Changes to an antibody Fv modelled against small ribosomal subunit protein bS20

Target, small ribosomal subunit protein bS20: MANIKTAKKMILVHERRRKRNVSVKTRIKNVFKAAIATLEKENSAEVRAQSLSAASSTIDKAVAKGIVHKNKAARRKSRLARKINAANAQA

Starting Fv, with heavy and light chains each numbered sequentially: VH: QVQLVQSGAEVKKPGASVKVSCKASGFTFTNYNIHWVRQAPGQRLEWMGWINPSNGNTIYDAKFQGRVTITRDTSASTAYMELSSLRSEDTAVYYCARDFMGFPIFGVWGQGTLVTVSS VL: DIVMTQSPDSLAVSLGERATINCKSSQSILDEDLNLNALAWYQQKPGQPPKLLIYWADSRRSGVPDRFSGSGSGTDFTLTISSLQAEDVAVYYCKQYHSGNTFGGGTKVEIK

Structure prediction before any mutation:
Amino acid sequence: MANIKTAKKMILVHERRRKRNVSVKTRIKNVFKAAIATLEKENSAEVRAQSLSAASSTIDKAVAKGIVHKNKAARRKSRLARKINAANAQA
Amino acid sequence: QVQLVQSGAEVKKPGASVKVSCKASGFTFTNYNIHWVRQAPGQRLEWMGWINPSNGNTIYDAKFQGRVTITRDTSASTAYMELSSLRSEDTAVYYCARDFMGFPIFGVWGQGTLVTVSS
Amino acid sequence: DIVMTQSPDSLAVSLGERATINCKSSQSILDEDLNLNALAWYQQKPGQPPKLLIYWADSRRSGVPDRFSGSGSGTDFTLTISSLQAEDVAVYYCKQYHSGNTFGGGTKVEIK
């Protein structure tokens, strides 16, 4: 009986963590999409830099929480930054 | 208004070449890649290639390599697509399109240019 | 070479009903660095150029009505029109841009 109650508690803890991780990953996806969306229209370098900063901050927070591995986060930031920085240099 | 305006319809004989123009307005021409896409009657869209107007670099789809030449005139804010050795199968509407600054997502399209290849 | 297969070839749907269009790629089109699927949806009406609706599989372009939504991952993708309107009669094309650019064969949507 005590083992069953402990197992049910662990199931609830695991489910809460999974939902948080999914929510954080969805937020990362949305900020990356928002940054890419600044490439459709002519935007100021400031608008693009702000969108890149928001995406970088969001994924860095996820790394700190252990939700995203730091090496994957670094690759994703670098690819996004190359696109944003290239667009700002052309402007 | 951001737009791409293409040259008018063309009628060509087999073996000839055609050069379609695509004039950009309402945006900085050199900031965006220009793609060329064609559509034969009743058929799917076919990507042909693109140009970076800032440096003139091009990439062509393998199907058109050797027959297509994409160029630009930055002073006229105009891209050009030339297709040589025309065949009846090249009868199509030819479109130019602007991407998302290097992602091939086509948000702005020209009106299309009908090229008819017949005897 | 990534082949894009759409189904059905044509679809008749009553006004206000849901239209569902499927697109399958011959291999994964996930951009692993961005963690985004490189898929766009275009609408084309007779005599007009294509119009971009959706990119990165599920990002609706600004100005596109909320009834249009994209979903899917890896190789299987769906465009959904939640409540079909008369102006939605068109041919719809998916396009991958992971490696080269390949359009699907199109799905013609009609009013039943």

Nothing here is measured; all structures and effects on binding are computed predictions.

Variant 1. Heavy serine 54 changes to proline and heavy phenylalanine 100 to leucine. Ser54 grazes target Gln90, and Phe100 rests against target Glu40. The variant is predicted to bind worse than the starting design. Leu100 meets target Leu39 and Glu40, but Pro54 finds no stable partner and heavy Phe103 leaves target Ile36. Either change could be responsible.

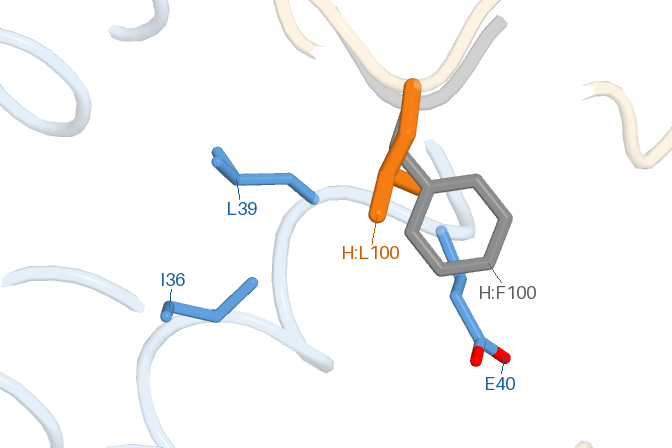
Heavy phenylalanine 100 to leucine near target Ile36, Leu39 and Glu40, with the old side chain gray, the new one orange and target residues blue. The close-ups each come from a single predicted structure, whose polar contacts are dashed; some don't hold up in repeat predictions, and the text doesn't count them.

Variant 2. Light aspartate 58, in CDR-L2, changes to alanine. The aspartate forms salt bridges with target Lys29 and Lys33. Predicted binding is far worse, and the complex cannot be placed reliably. Removing the negative charge probably leaves these lysines uncompensated.

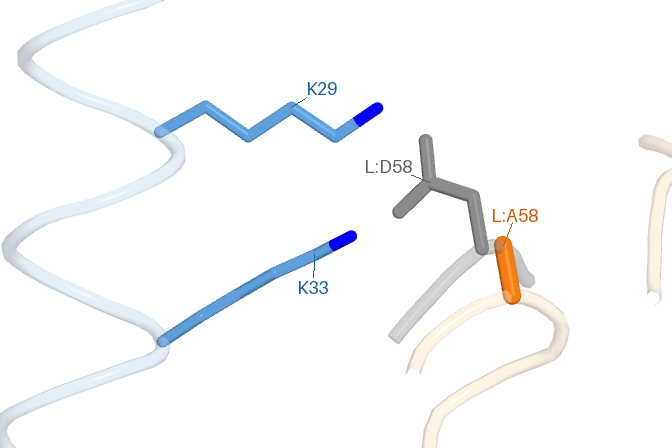
Light aspartate 58 to alanine, with target Lys29 and Lys33.

Variant 3. Light leucine 36, which lies against target Lys29 and Lys33 from CDR-L1, changes to tyrosine. The variant comes out far behind in the prediction, with no dependable binding geometry. Lysine has a long hydrocarbon stem, and leucine may fit these stems in a way that a rigid ring cannot.

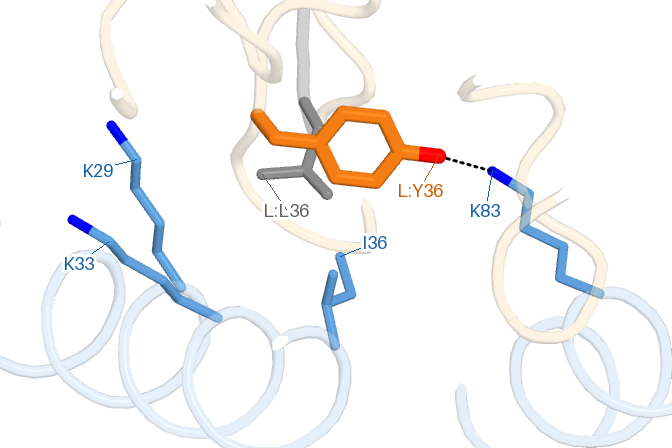
Light leucine 36 to tyrosine, with target Lys29, Lys33, Ile36 and Lys83.

Variant 4. Heavy tyrosine 32 changes to valine and heavy arginine 98 to serine. Tyr32 contacts target Glu42 and hydrogen-bonds to its backbone, while Arg98 bonds to the backbone of target Glu40. The pair is predicted to diminish binding sharply, and the placement becomes uncertain. Both replacements may be too short to reach the target, but their effects cannot be separated.

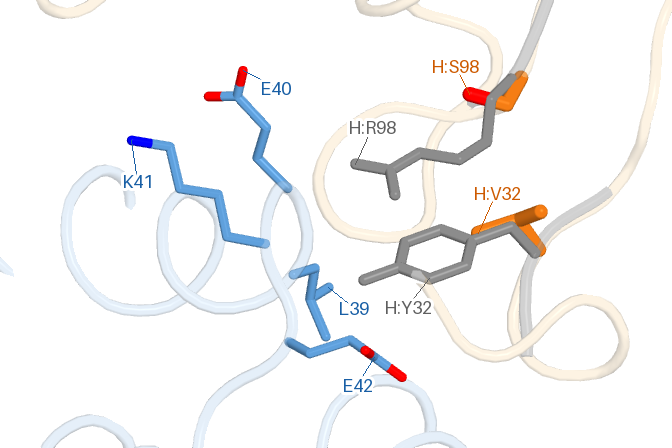
Heavy tyrosine 32 to valine and arginine 98 to serine, superposed on the earlier design's pose, with target Leu39, Glu40, Lys41 and Glu42.

Variant 5. Heavy asparagine 31 changes to lysine and heavy glycine 102 to serine. Asn31 hydrogen-bonds to target Glu42 and touches target Gln90; the Gly102 backbone bonds to target Lys83. The variant is a better predicted binder and becomes the best design so far. Lys31 forms a salt bridge with Glu42, and Ser102 keeps the existing bond while adding one to the Lys83 backbone. Heavy Thr30 and Asn33 also gain hydrogen bonds at the target's C-terminal end. Charge pairing and the added hydroxyl could both contribute.

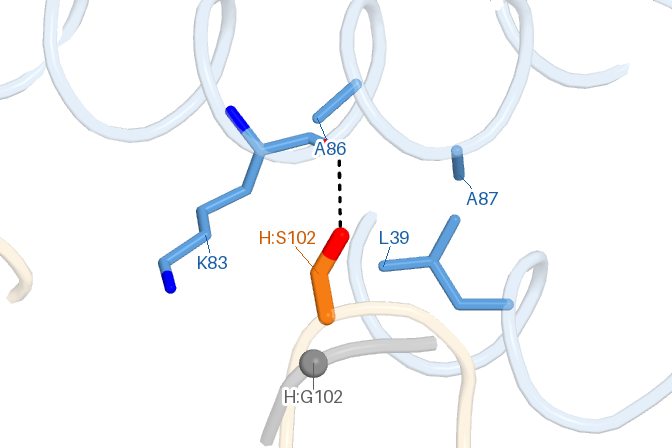
Heavy glycine 102 to serine, with target Leu39, Lys83, Ala86 and Ala87.

Variant 6. Heavy asparagine 52, a CDR-H2 residue hydrogen-bonded to target Gln90, changes to phenylalanine. This is expected to hurt binding. The ring touches Gln90 but cannot replace the bond, and heavy Thr30 and Asn33 lose their bonds to the target's end. A bulky nonpolar group seems to disrupt this polar network.

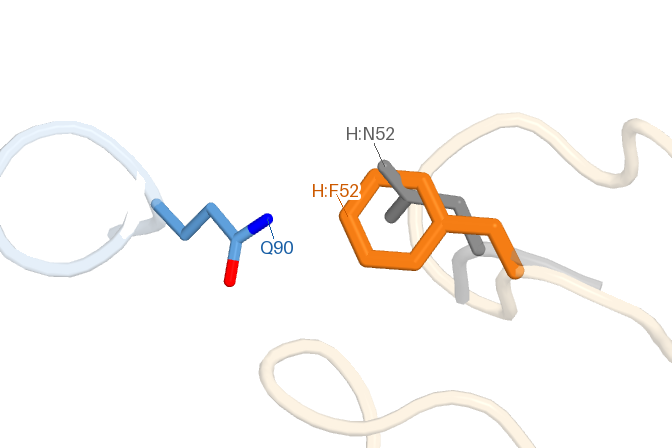
Heavy asparagine 52 to phenylalanine, with target Gln90.

Variant 7. Light leucine 36, in contact with target Lys29 and Lys33, changes to isoleucine. The variant is predicted to bind far worse, and its position on the target is unresolved. Because the side chains match in size and hydrophobicity, shape probably matters: isoleucine branches closer to the backbone.

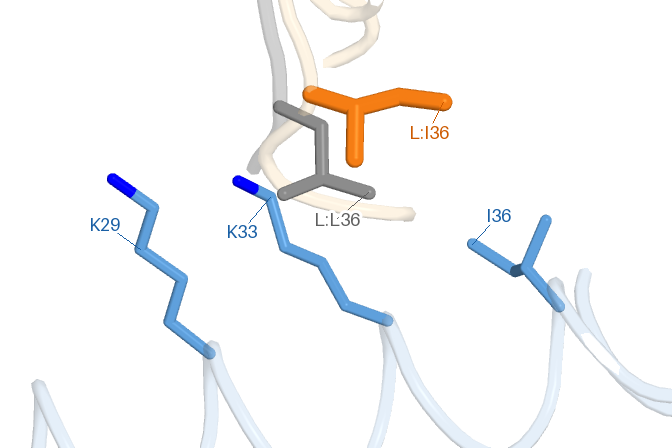
Light leucine 36 to isoleucine, with target Lys29, Lys33 and Ile36.

Variant 8. Heavy asparagine 33 changes to tyrosine and heavy serine 102 to aspartate. Asn33 hydrogen-bonds to target Gln90, and Ser102 both touches and bonds to target Lys83. The result is a much poorer predicted binder with no trustworthy arrangement. Tyrosine may crowd the polar network, or aspartate may sit badly against the target's backbone despite the nearby lysine.

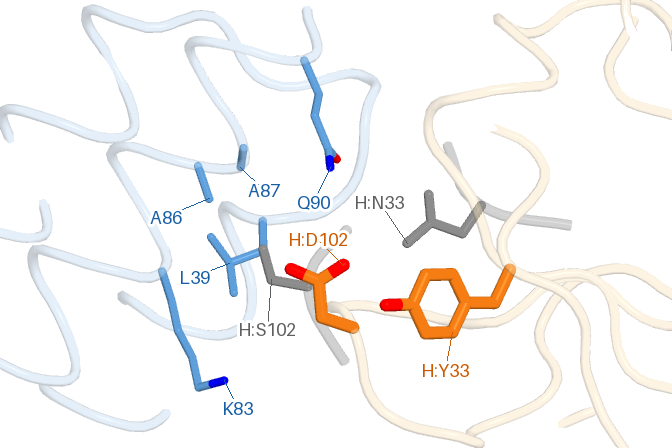
Heavy serine 102 to aspartate and asparagine 33 to tyrosine, with target Lys83, Ala86, Ala87 and Gln90.

Variant 9. Light leucine 34 changes to tyrosine. The leucine lies against target Arg79 and Leu80, and its backbone bonds to target Arg76. Predicted binding is about the same, so leucine stays. Tyr34 additionally reaches target Ile36 but loses the Arg76 bond. Elsewhere, light Asp33 gains a salt bridge to Arg79 while heavy Asn33 and Asn52 release target Gln90, so gains and losses may cancel.

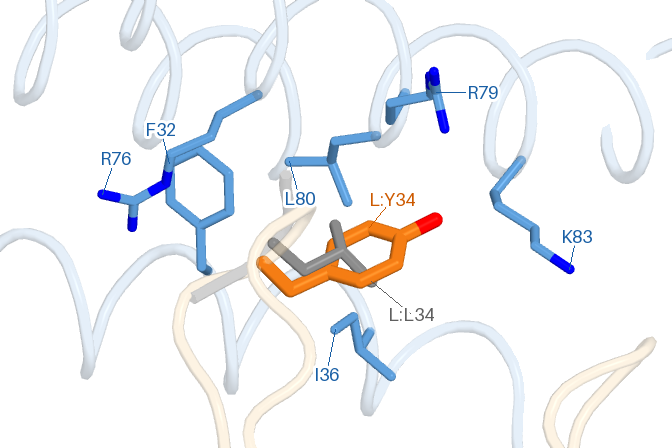
Light leucine 34 to tyrosine, with target Ile36, Arg76, Arg79 and Leu80.

Variant 10. Heavy arginine 98 changes to isoleucine and light leucine 36 to phenylalanine. Arg98 bonds to the target Glu40 backbone, and Leu36 meets target Lys29 and Lys33. The variant falls far behind in the prediction and cannot be positioned with confidence. Isoleucine has no side-chain hydrogen-bond donor, and phenylalanine may fit as poorly as tyrosine; either could suffice.

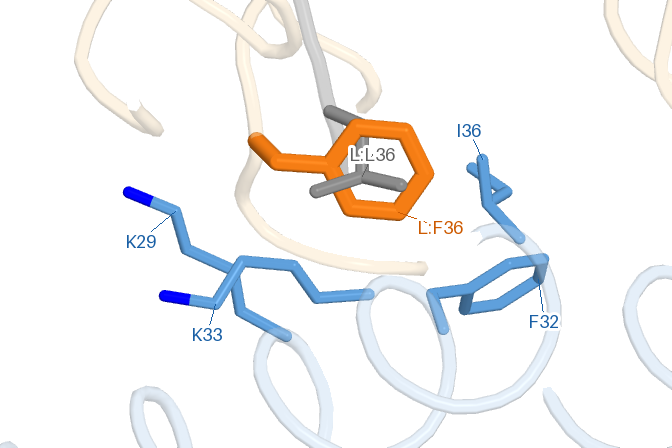
Light leucine 36 to phenylalanine, with target Lys29, Phe32, Lys33 and Ile36.

Variant 11. Heavy tyrosine 32 changes to phenylalanine. The tyrosine lies along target Lys41 and Glu42 and bonds to the Glu42 backbone. The change is predicted to boost binding and is carried forward. Phe32 keeps the ring contacts without the bond, while heavy Thr28 regains a backbone bond to Glu42 and heavy Met101 again lies against target Leu39. The ring appears to be the useful part, and dropping the hydroxyl may let its neighbors settle.

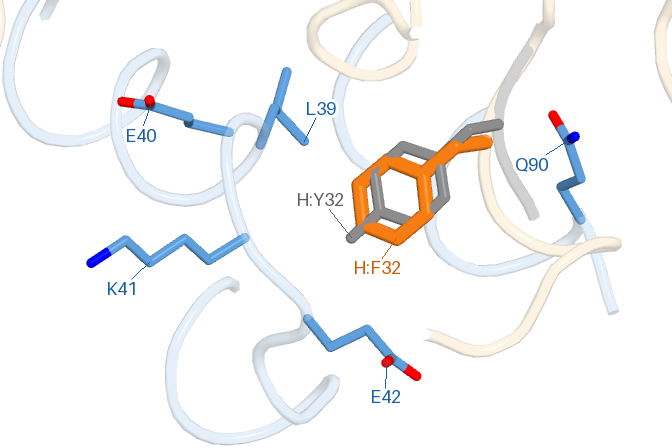
Heavy tyrosine 32 to phenylalanine, with target Glu40, Lys41 and Glu42.

Variant 12. Heavy arginine 98, bonded to the target Glu40 backbone from the base of CDR-H3, changes to proline. This is expected to hurt greatly, and no reliable complex emerges. Like serine and isoleucine, proline lacks arginine's long reach to a backbone carbonyl, though it may also distort the loop.

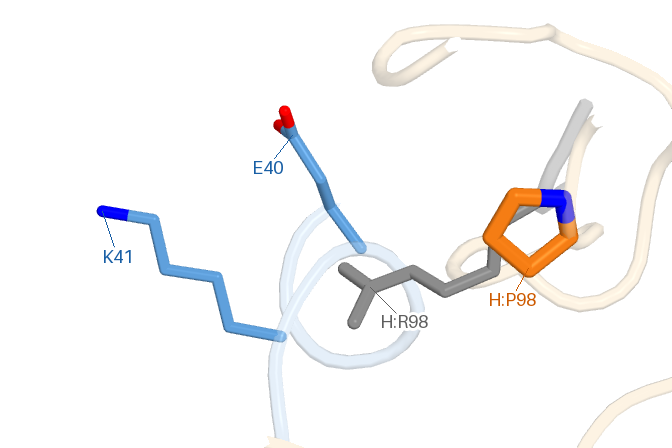
Heavy arginine 98 to proline, superposed on the earlier design's pose, with target Glu40 and Lys41.

Variant 13. Light aspartate 33 changes to glutamate and light leucine 36 to asparagine. Asp33 touches target Arg79, and Leu36 touches target Lys29 and Lys33. The variant is predicted to bind much worse. Glu33 forms salt bridges with target Arg79 and Arg82, but Asn36 makes no lasting contact and light Ser59 loses its bond to Lys33. Given the earlier results at position 36, losing leucine is the likelier cause.

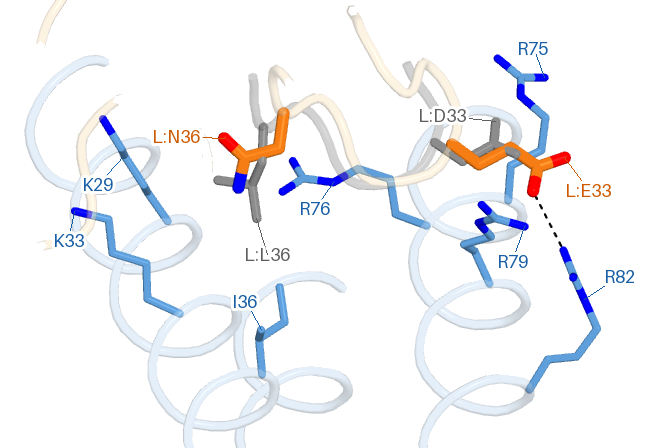
Light aspartate 33 to glutamate and leucine 36 to asparagine, with target Lys29, Lys33, Arg79 and Arg82.

Variant 14. Light tryptophan 56, which rests on target Ile36 from CDR-L2, changes to leucine. The variant comes out ahead in the prediction and becomes the best design so far. Leu56 retains Ile36 and also meets target Lys33. The smaller aliphatic side chain probably fits more closely between these helical neighbors.

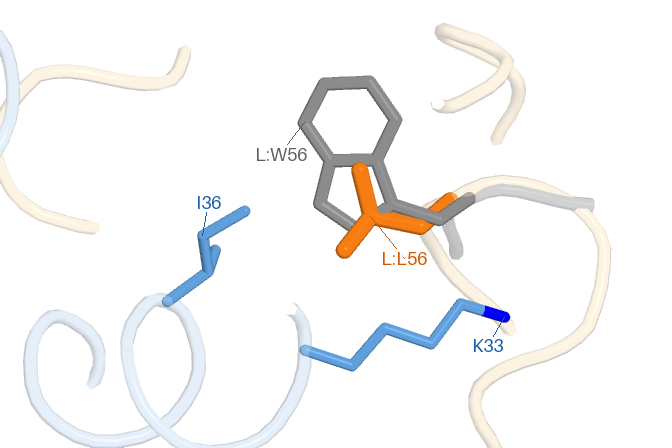
Light tryptophan 56 to leucine, with target Lys33 and Ile36.

Variant 15. Heavy phenylalanine 100, now against target Leu39 and Glu40, changes to tryptophan. Predicted binding is essentially unchanged, and phenylalanine is retained. Trp100 touches the same residues, while heavy Met101 loses its contact and backbone bond with Leu39. The larger ring seems to be tolerated without benefit.

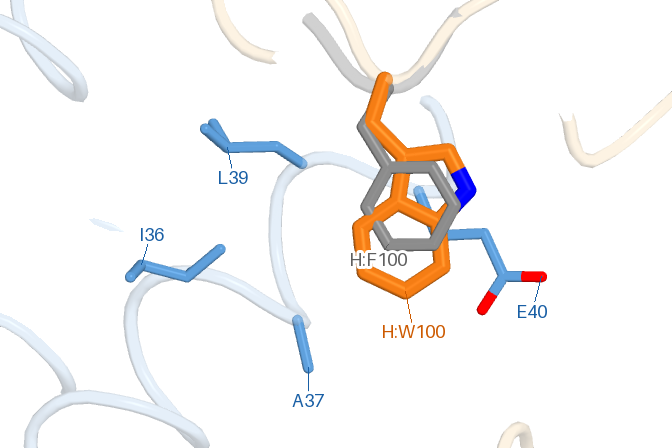
Heavy phenylalanine 100 to tryptophan, with target Ile36, Ala37, Leu39 and Glu40.

Variant 16. Light asparagine 35, which touches target Arg76, changes to alanine. The variant comes out level in the prediction and is not adopted. Ala35 still touches Arg76, suggesting that the amide contributes little.

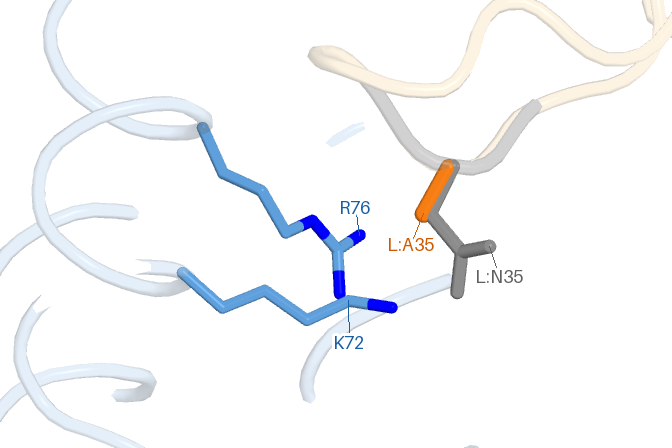
Light asparagine 35 to alanine, with target Lys72 and Arg76.

Variant 17. Light tyrosine 55 changes to asparagine and light leucine 56 to methionine. Tyr55, a framework residue, only brushes target Ala37, while Leu56 contacts target Lys33 and Ile36. The pair is predicted to diminish binding. Met56 keeps those contacts, but Asn55 has no steady partner, light Leu36 leaves target Lys29, and light Asp33 loses a salt bridge to target Arg75. Either change might unsettle the light-chain loops.

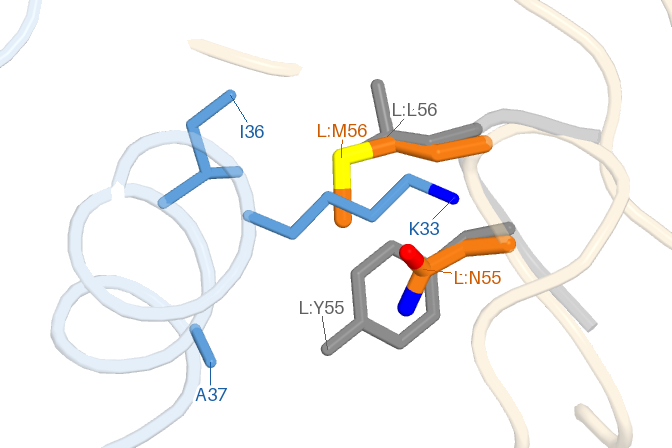
Light leucine 56 to methionine and tyrosine 55 to asparagine, with target Lys33, Ile36 and Ala37.

Variant 18. Light aspartate 33, salt-bridged to target Arg75 and touching target Arg79, changes to glutamate. The variant is predicted to bind about equally well, so aspartate stays. Glu33 keeps only the Arg79 contact. The salt bridge appears dispensable, which further implicates position 36 in variant 13.

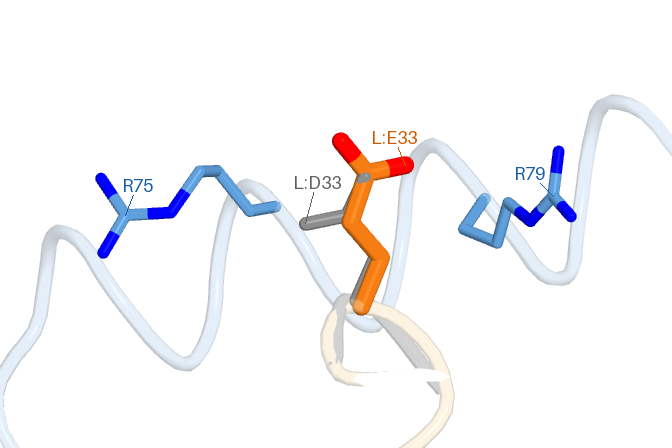
Light aspartate 33 to glutamate, with target Arg75 and Arg79.

The best design overall is variant 14, which carries heavy Lys31, Phe32 and Ser102 and light Leu56. It is predicted to bind far better than the starting design, with a confidently modelled interface.

Final design: VH: QVQLVQSGAEVKKPGASVKVSCKASGFTFTKFNIHWVRQAPGQRLEWMGWINPSNGNTIYDAKFQGRVTITRDTSASTAYMELSSLRSEDTAVYYCARDFMSFPIFGVWGQGTLVTVSS VL: DIVMTQSPDSLAVSLGERATINCKSSQSILDEDLNLNALAWYQQKPGQPPKLLIYLADSRRSGVPDRFSGSGSGTDFTLTISSLQAEDVAVYYCKQYHSGNTFGGGTKVEIK

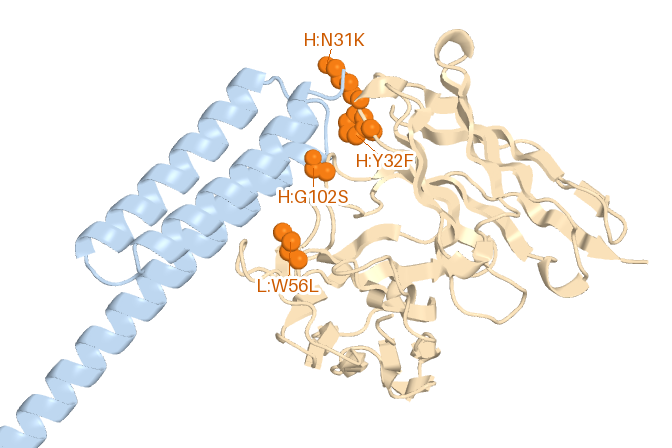
The final complex, with the target pale blue, the binder pale orange and side chains that differ from the start as orange spheres.

On the light chain, the predictions favor an acid at 58 facing target Lys29 and Lys33, leucine specifically at 36 against the same lysines, and leucine over tryptophan at 56 beside target Ile36. Light Asp31 and Asp33 pair with target arginines, although positions 33 to 35 each tolerate the change tested singly.

On the heavy chain, they favor arginine at 98 for the target Glu40 backbone, phenylalanine at 32 against target Lys41 and Glu42, and asparagine at 52 for target Gln90. Lys31 and Ser102 are supported only as a pair, and Lys31 touches Glu42 without a salt bridge in the final model. Heavy Phe100, Met101 and Phe103 cover the nonpolar patch around target Ile36 and Leu39. The predictions argue against removing the charge at light 58, replacing light Leu36 even with isoleucine, giving up heavy Arg98, or placing bulky rings in the polar network around target Gln90.